User: What is the target, and where does the binder sit?

Model: The target is stage II sporulation protein AA, an anti-sigma F factor antagonist from Orenia. A 73-residue minibinder lays two helices across a site of helices and loops, where exposed hydrophobic side chains lie beside acidic ones. All structures and binding effects here are computed, not measured.

User: The target sequence is: MNIEIEKREDIAIINMHGELDMSTVDDLVAKTKELTTSYSNIIFNFAGIEFVDSTGIGNIIKIFKDNNSDNYLITNLSSDVEEIFYILNLKELLGEKRFTKSLEEALNLLQDKQEDN

The starting binder is: HPSEEEKEELLREMRMIEEILQLLFKLLLKFLEEFDKGDEEGDEERKEVFFIILKYFQILSRQYLRIRKELEQ

Structure prediction before any mutation:
């Protein structure tokens, strides 16, 4: 899995490519931990993710629980990944408001929240 | 093109797989918590069980998705 960080003002976008599994998730966790020291607005972009195993999902849950921020969003789930998330009830667990269909929607949501603050 | 009876059997299989995936996921989350706490003694047998559960989760999730695509045609 390749991870590319895109920074747009005070929003960090984590672009993930490949499969999210036990062999790749540690890099995601480390990069996320580094970003949370400087960014409260983070988008997890799944556009390049074709498969997620249970360890990848478990560590995503841990990231959200450890950083109780409303501004961590998930976008661009494939239909296959979204189905696995549905089976595991992840949208209810993490909050359906965190999930958007596109990166543009996620960006607009975070930019609107900043203007209100 | 499956018959109505065949569709019902596939749906029953998907529900069974869904329940197994949910159970396997709960077990995997518990193992992840124990690894984070640094419980390293006796860990090789626990790592083997952990990898077996991971393997079946991958197999069953791919099977679930394959059946769903068959039902969608």

Round 1 changes L to M at position 29, in the binder's first helix. What happens?

Model: L29 rests against target G58. The modelled interaction is essentially unchanged. M29 covers the same glycine, so either side chain seems to serve, and the starting design remains the running best.

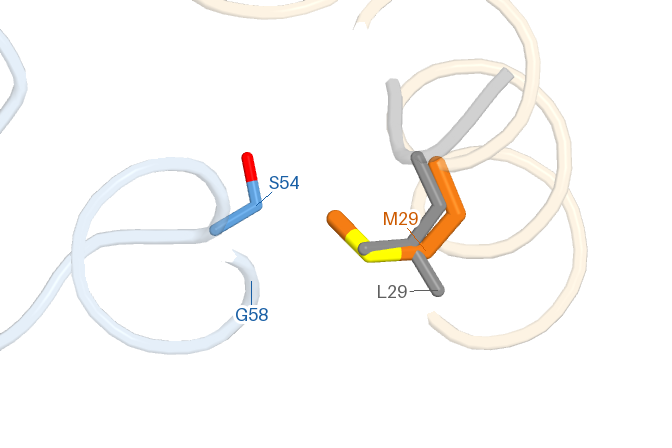
L to M at position 29 near target S54 and G58, with the old side chain gray, the new one orange and target residues blue. These views use one predicted model apiece and draw its polar contacts as dashes; only those that persist from model to model count as bonds in the text.

User: Round 2 tries E to A at position 18 and Q to R at 22.

Model: In the first helix, E18 touches target I87 and Q22 hydrogen-bonds to its backbone. The modelled interaction gets stronger, and both edits are kept. A18 only grazes I87, while R22 retains the bond and adds packing. Either that packing or removing an acid beside a hydrophobic residue could be responsible.

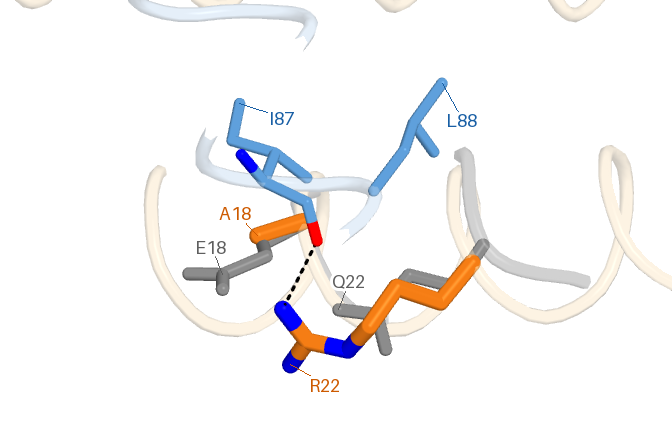
The edits at positions 18 and 22, beside target I87 and L88.

User: What about F to W at position 57 in round 3?

Model: F57, in the second helix, lies against target S54 and L88. The modelled interaction becomes much stronger, making this the running best. W57 keeps those contacts and reaches target D53. Its larger ring probably fills the space more completely.

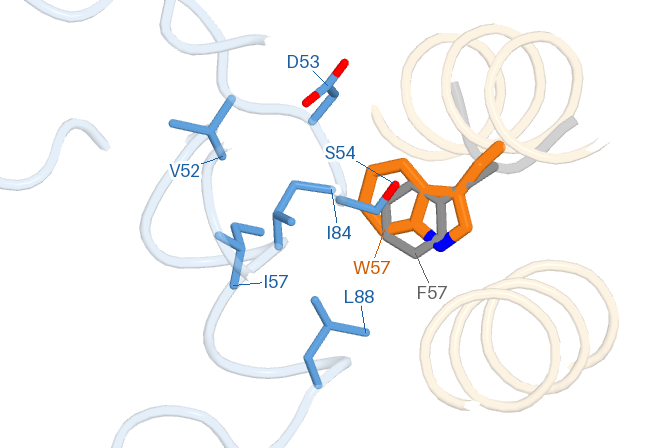
F to W at position 57, among target D53, S54, I84 and L88.

User: Round 4 swaps L to R at position 65.

Model: L65, in the second helix, packs against target D80, E83 and I84. The modelled interaction weakens sharply, with no reliable pose, so the edit is dropped. Despite the nearby acids, this spot may need a hydrophobic side chain over I84.

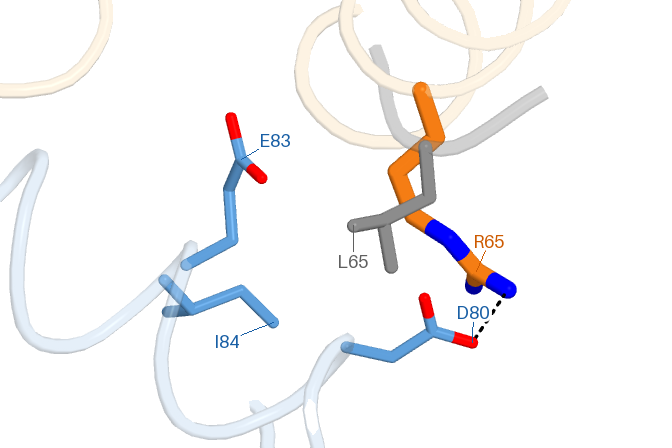
L to R at position 65, near target D80, E83 and I84.

User: Round 5 combines K to E at position 30, W to F at 57 and L to V at 71.

Model: Of these, only W57 steadily touches the target, at D53, S54 and L88. The modelled interaction gets weaker. F57 reaches the same residues, but binder Q58 loses a hydrogen bond to target D53. The smaller ring is a suspect, though it is not isolated here.

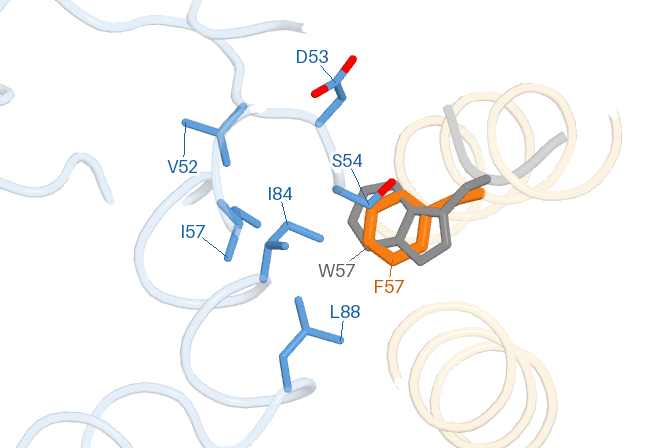
W to F at position 57, near target D53, S54 and L88.

User: And round 6, with E to P at position 4, L to M at 29 and W to F at 57?

Model: E4 has no steady contact, L29 now just brushes target G58, and W57 sits as before. A weaker modelled interaction results. M29 packs on G58 and F57 keeps the same partners, so the contacts do not explain the loss.

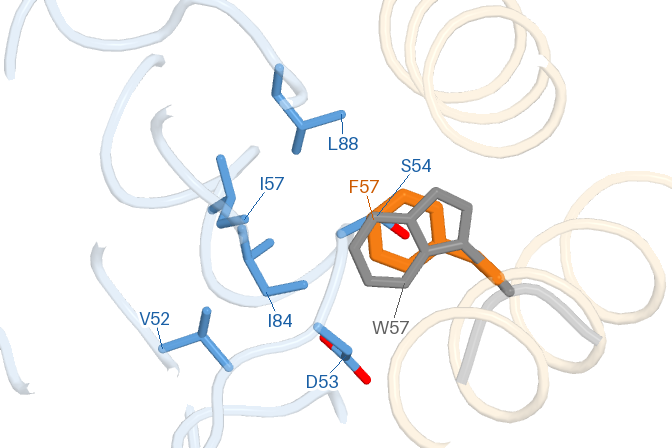
W to F at position 57, with target S54, I57 and L88.

User: Round 7 is F to L at binder position 51.

Model: This second-helix residue touches target M22. The modelled interaction holds steady, and the running best stays. L51 also meets M22, suggesting that an aromatic ring is unnecessary here.

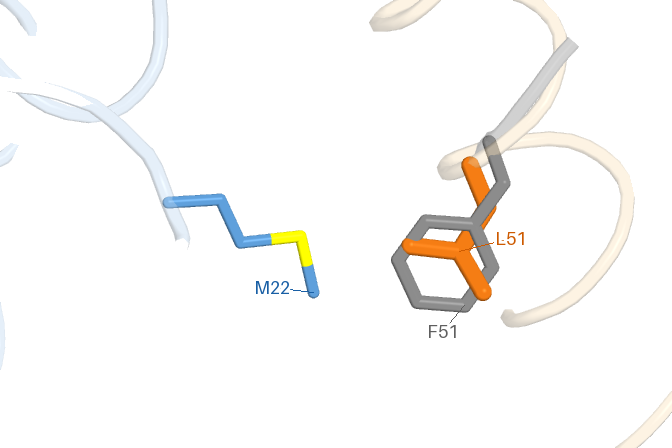
F to L at binder position 51, beside target M22.

User: Round 8 brings L to M at position 29, Y to K at 64 and R to K at 68.

Model: L29 grazes target G58. In the second helix, Y64 hydrogen-bonds to target E83 and packs on it and I87, while R68 forms a salt bridge with E83. The modelled interaction is far weaker, and the pose uncertain. Since M29 was tolerated alone, the lysines are likelier causes: they keep a positive charge near E83 but lack tyrosine's ring and arginine's broad bonding group.

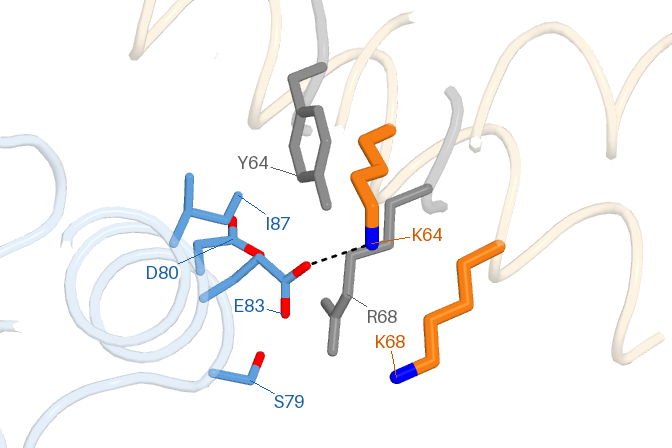
The edits at positions 64 and 68, near target D80, E83 and I87.

User: Round 9 has R to E at position 12, S to A at 61 and K to R at 69.

Model: R12 has no steady partner. In the second helix, S61 skims target F51 and I84, and K69 pairs with target D80. The modelled interaction strengthens, and all three edits enter the running best. A61 packs on target F51, R69 keeps the salt bridge, and E12 makes no steady contact. Alanine plausibly suits the hydrophobic surroundings, but no edit can be credited alone.

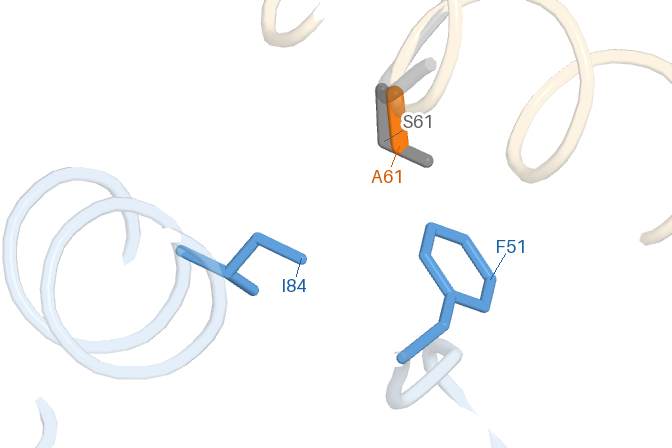
S to A at position 61, beside target F51 and I84.

User: In round 10, what do L to K at position 54 and W to F at 57 do?

Model: L54, in the second helix, covers target M22 and T55, near W57's contacts with D53, S54 and L88. The modelled interaction gets much weaker. K54 only brushes the target, and both F57 and binder Q58 lose hold of D53. Poorer packing at either edited position could contribute.

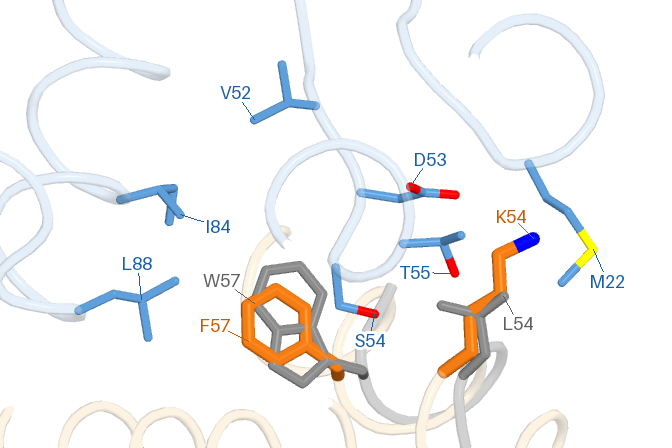
The edits at positions 54 and 57, near target M22, D53, S54 and T55.

User: Round 11 tries D to G at position 39 and I to L at 67.

Model: Neither D39, in the binder's loop, nor I67, in its second helix, steadily touches the target. The modelled interaction stays about level. The replacements make no steady contacts either, and are not kept.

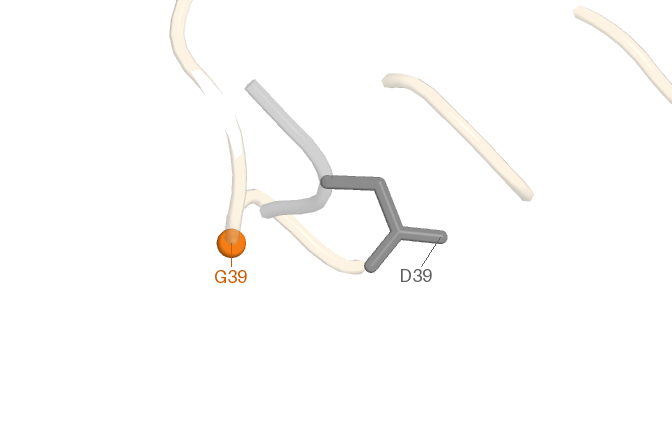
D to G at position 39, with no target residue close enough to draw.

User: Round 12 makes M to V at position 16, W to F at 57 and E to Q at 72.

Model: M16 and E72 lack steady partners, while W57 meets target D53, S54 and L88. The modelled interaction weakens. The same contacts survive, and V16 and Q72 add none, so suspicion again falls on the smaller ring.

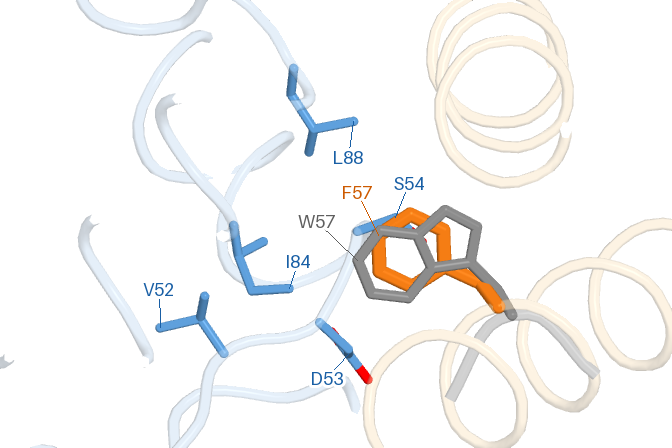
W to F at position 57, alongside target D53, S54 and L88.

User: Round 13 is W to F at position 57 alone.

Model: W57 starts with those same partners. The modelled interaction turns far weaker, so tryptophan stays. F57 still touches them all, suggesting that how fully the ring fills the space matters. The contacts do not explain why some combinations containing this edit lose less.

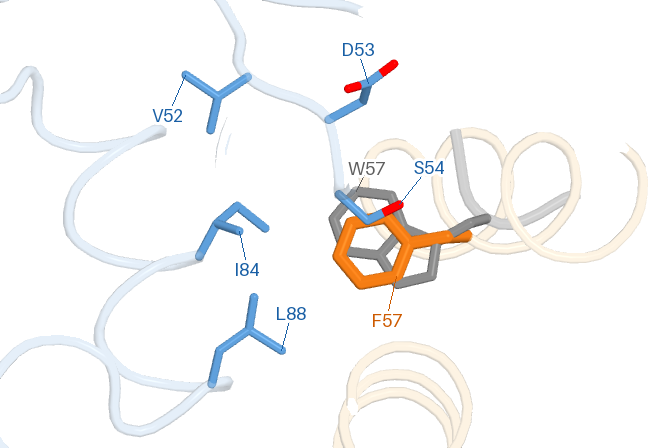
W to F at position 57, among target V52, D53, S54, I84 and L88.

User: How does F to D at position 50 fare in round 14?

Model: F50, in the second helix, packs against target M22 and T55. The modelled interaction gets weaker. D50 has no steady contact; a short, charged side chain probably cannot replace the ring's hydrophobic cover.

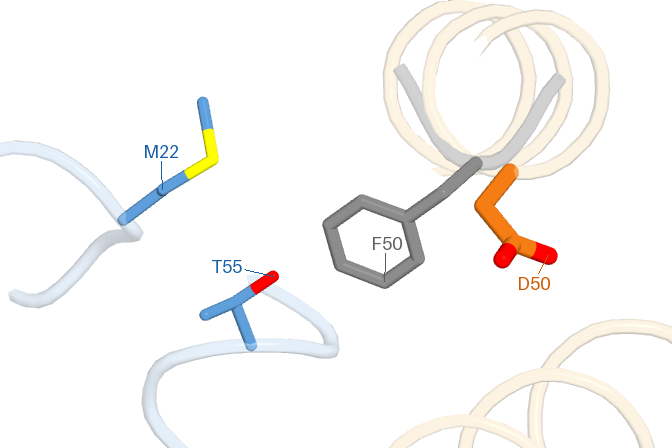
F to D at position 50, near target M22 and T55.

User: Round 15 joins F to N at position 50, R to Y at 62 and L to V at 65.

Model: F50 covers target M22 and T55. R62, in the second helix, pairs with target E19 and lies on target F51, while L65 meets target F51, D80 and I84. The modelled interaction weakens greatly, leaving no dependable pose. Lost packing and the removed charge are both plausible causes.

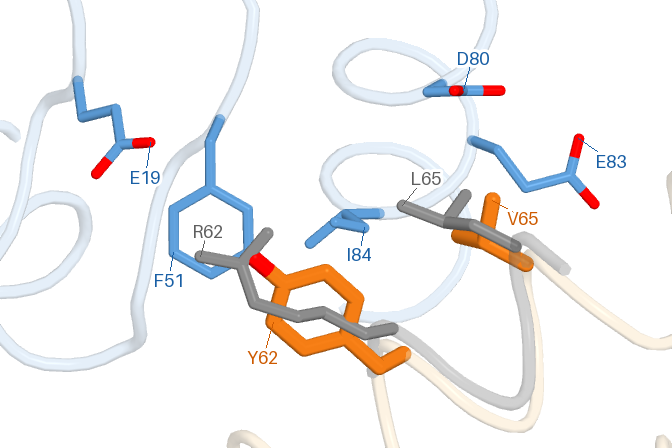
The edits at positions 62 and 65, near target E19, F51, D80 and I84.

User: Round 16 uses A to L at position 18, L to F at 28 and Q to I at 58.

Model: A18 now packs on target I87, first-helix L28 grazes target S54, and second-helix Q58 hydrogen-bonds to target D53. The modelled interaction comes out much weaker. L18 still meets I87, F28 packs on S54 and T55, and I58 touches target F51 and D53 but cannot make the bond. That loss, or crowding from the added bulk, may be responsible.

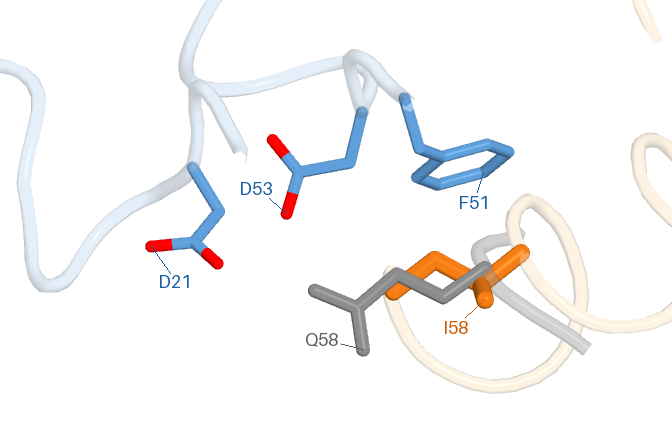
Q to I at position 58, near target D21, F51 and D53.

User: Round 17 tries A to G at position 18, L to R at 32 and L to E at 54.

Model: A18 touches target I87, first-helix L32 touches target T55, and L54 covers target M22 and T55. There is no clear change in the modelled interaction, so the running best stands. G18 nearly loses I87, while R32 and E54 hydrogen-bond to T55 and the backbone of S54. E54 still packs on M22 but approaches the like charge of target D53. Gains and costs may cancel.

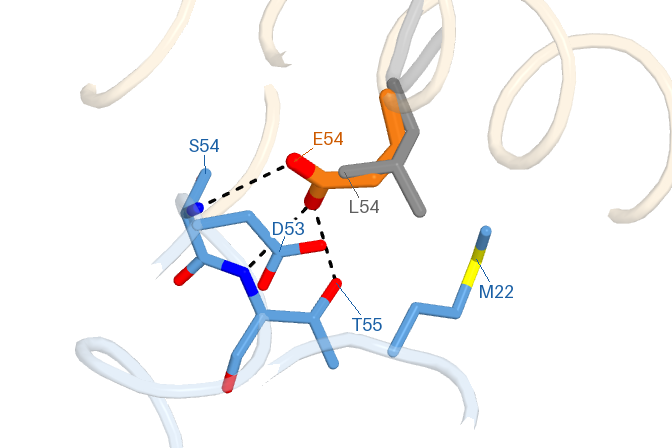
L to E at position 54, among target M22, D53, S54 and T55.

User: Round 18 takes R to L at position 22, F to E at 50 and R to S at 68.

Model: R22 bonds to the backbone of target I87, and F50 covers target M22 and T55. R68 now bonds to target S79 and forms salt bridges with D80 and E83. The modelled interaction gets far weaker. L22 touches target L88 instead, E50 has no steady partner, and S68 retains only a hydrogen bond to E83. Any of these losses could matter.

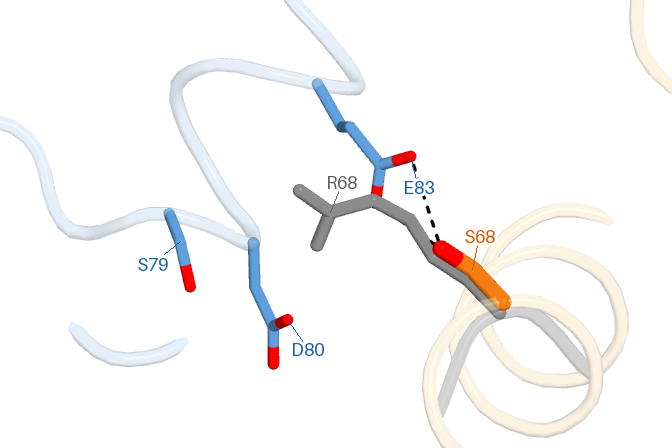
R to S at position 68, near target S79, D80 and E83.

User: Round 19 changes Q to A at position 58.

Model: Q58 packs against target D53 and hydrogen-bonds to it. The modelled interaction is weaker. A58 merely brushes target F51, and binder F50 loses target M22. Neither alanine nor isoleucine can bond to D53 through its side chain, which suggests that glutamine's amide matters.

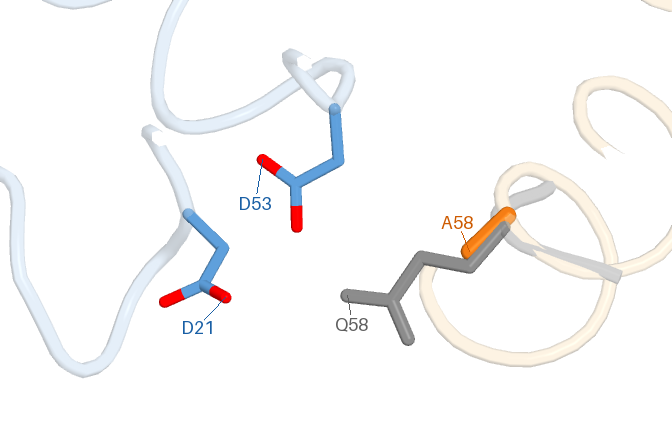
Q to A at position 58, near target D21 and D53.

User: Which design is best overall?

Model: The round 9 design, which also carries the edits from rounds 2 and 3. Its modelled interaction is far stronger than the starting design's, with a confidently predicted interface.

Its sequence is: HPSEEEKEELLEEMRMIAEILRLLFKLLLKFLEEFDKGDEEGDEERKEVFFIILKYWQILARQYLRIRRELEQ

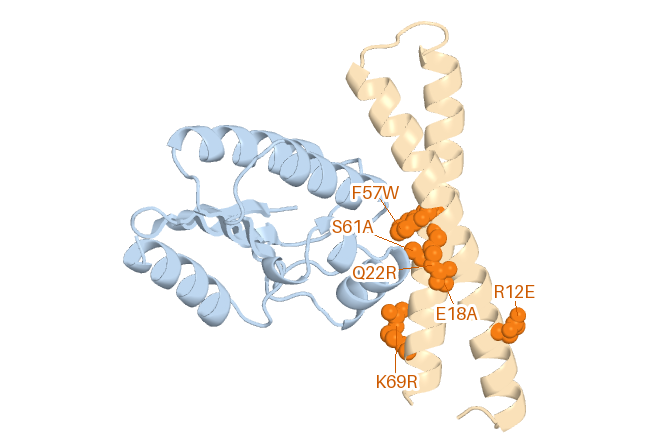
The final complex, with the target pale blue, the binder pale orange and side chains that differ from the start as orange spheres.

User: What does this target want from a binder?

Model: Most clearly, the predictions favor tryptophan at binder position 57, against target D53, S54 and L88. Around it they favor hydrophobic cover: binder F50 over target M22 and T55, and binder L65 over target I84. Binder L21 and F25 also pack against the target, though neither was varied.

At the polar edges, they favor binder Q58 bonding to target D53. With less certainty, because these were changed only in groups, they favor binder R22 at the backbone of target I87, a small A61 against target F51, and binder R62, Y64, R68 and R69 facing the target's acidic E19, D80 and E83.

Binder positions 29 and 51 appear to tolerate similar hydrophobic residues, and 32 and 54 may accept polar ones that form hydrogen bonds. The predictions disfavor shrinking the ring at 57, removing the amide at 58, and placing an acid at 50 or arginine at 65.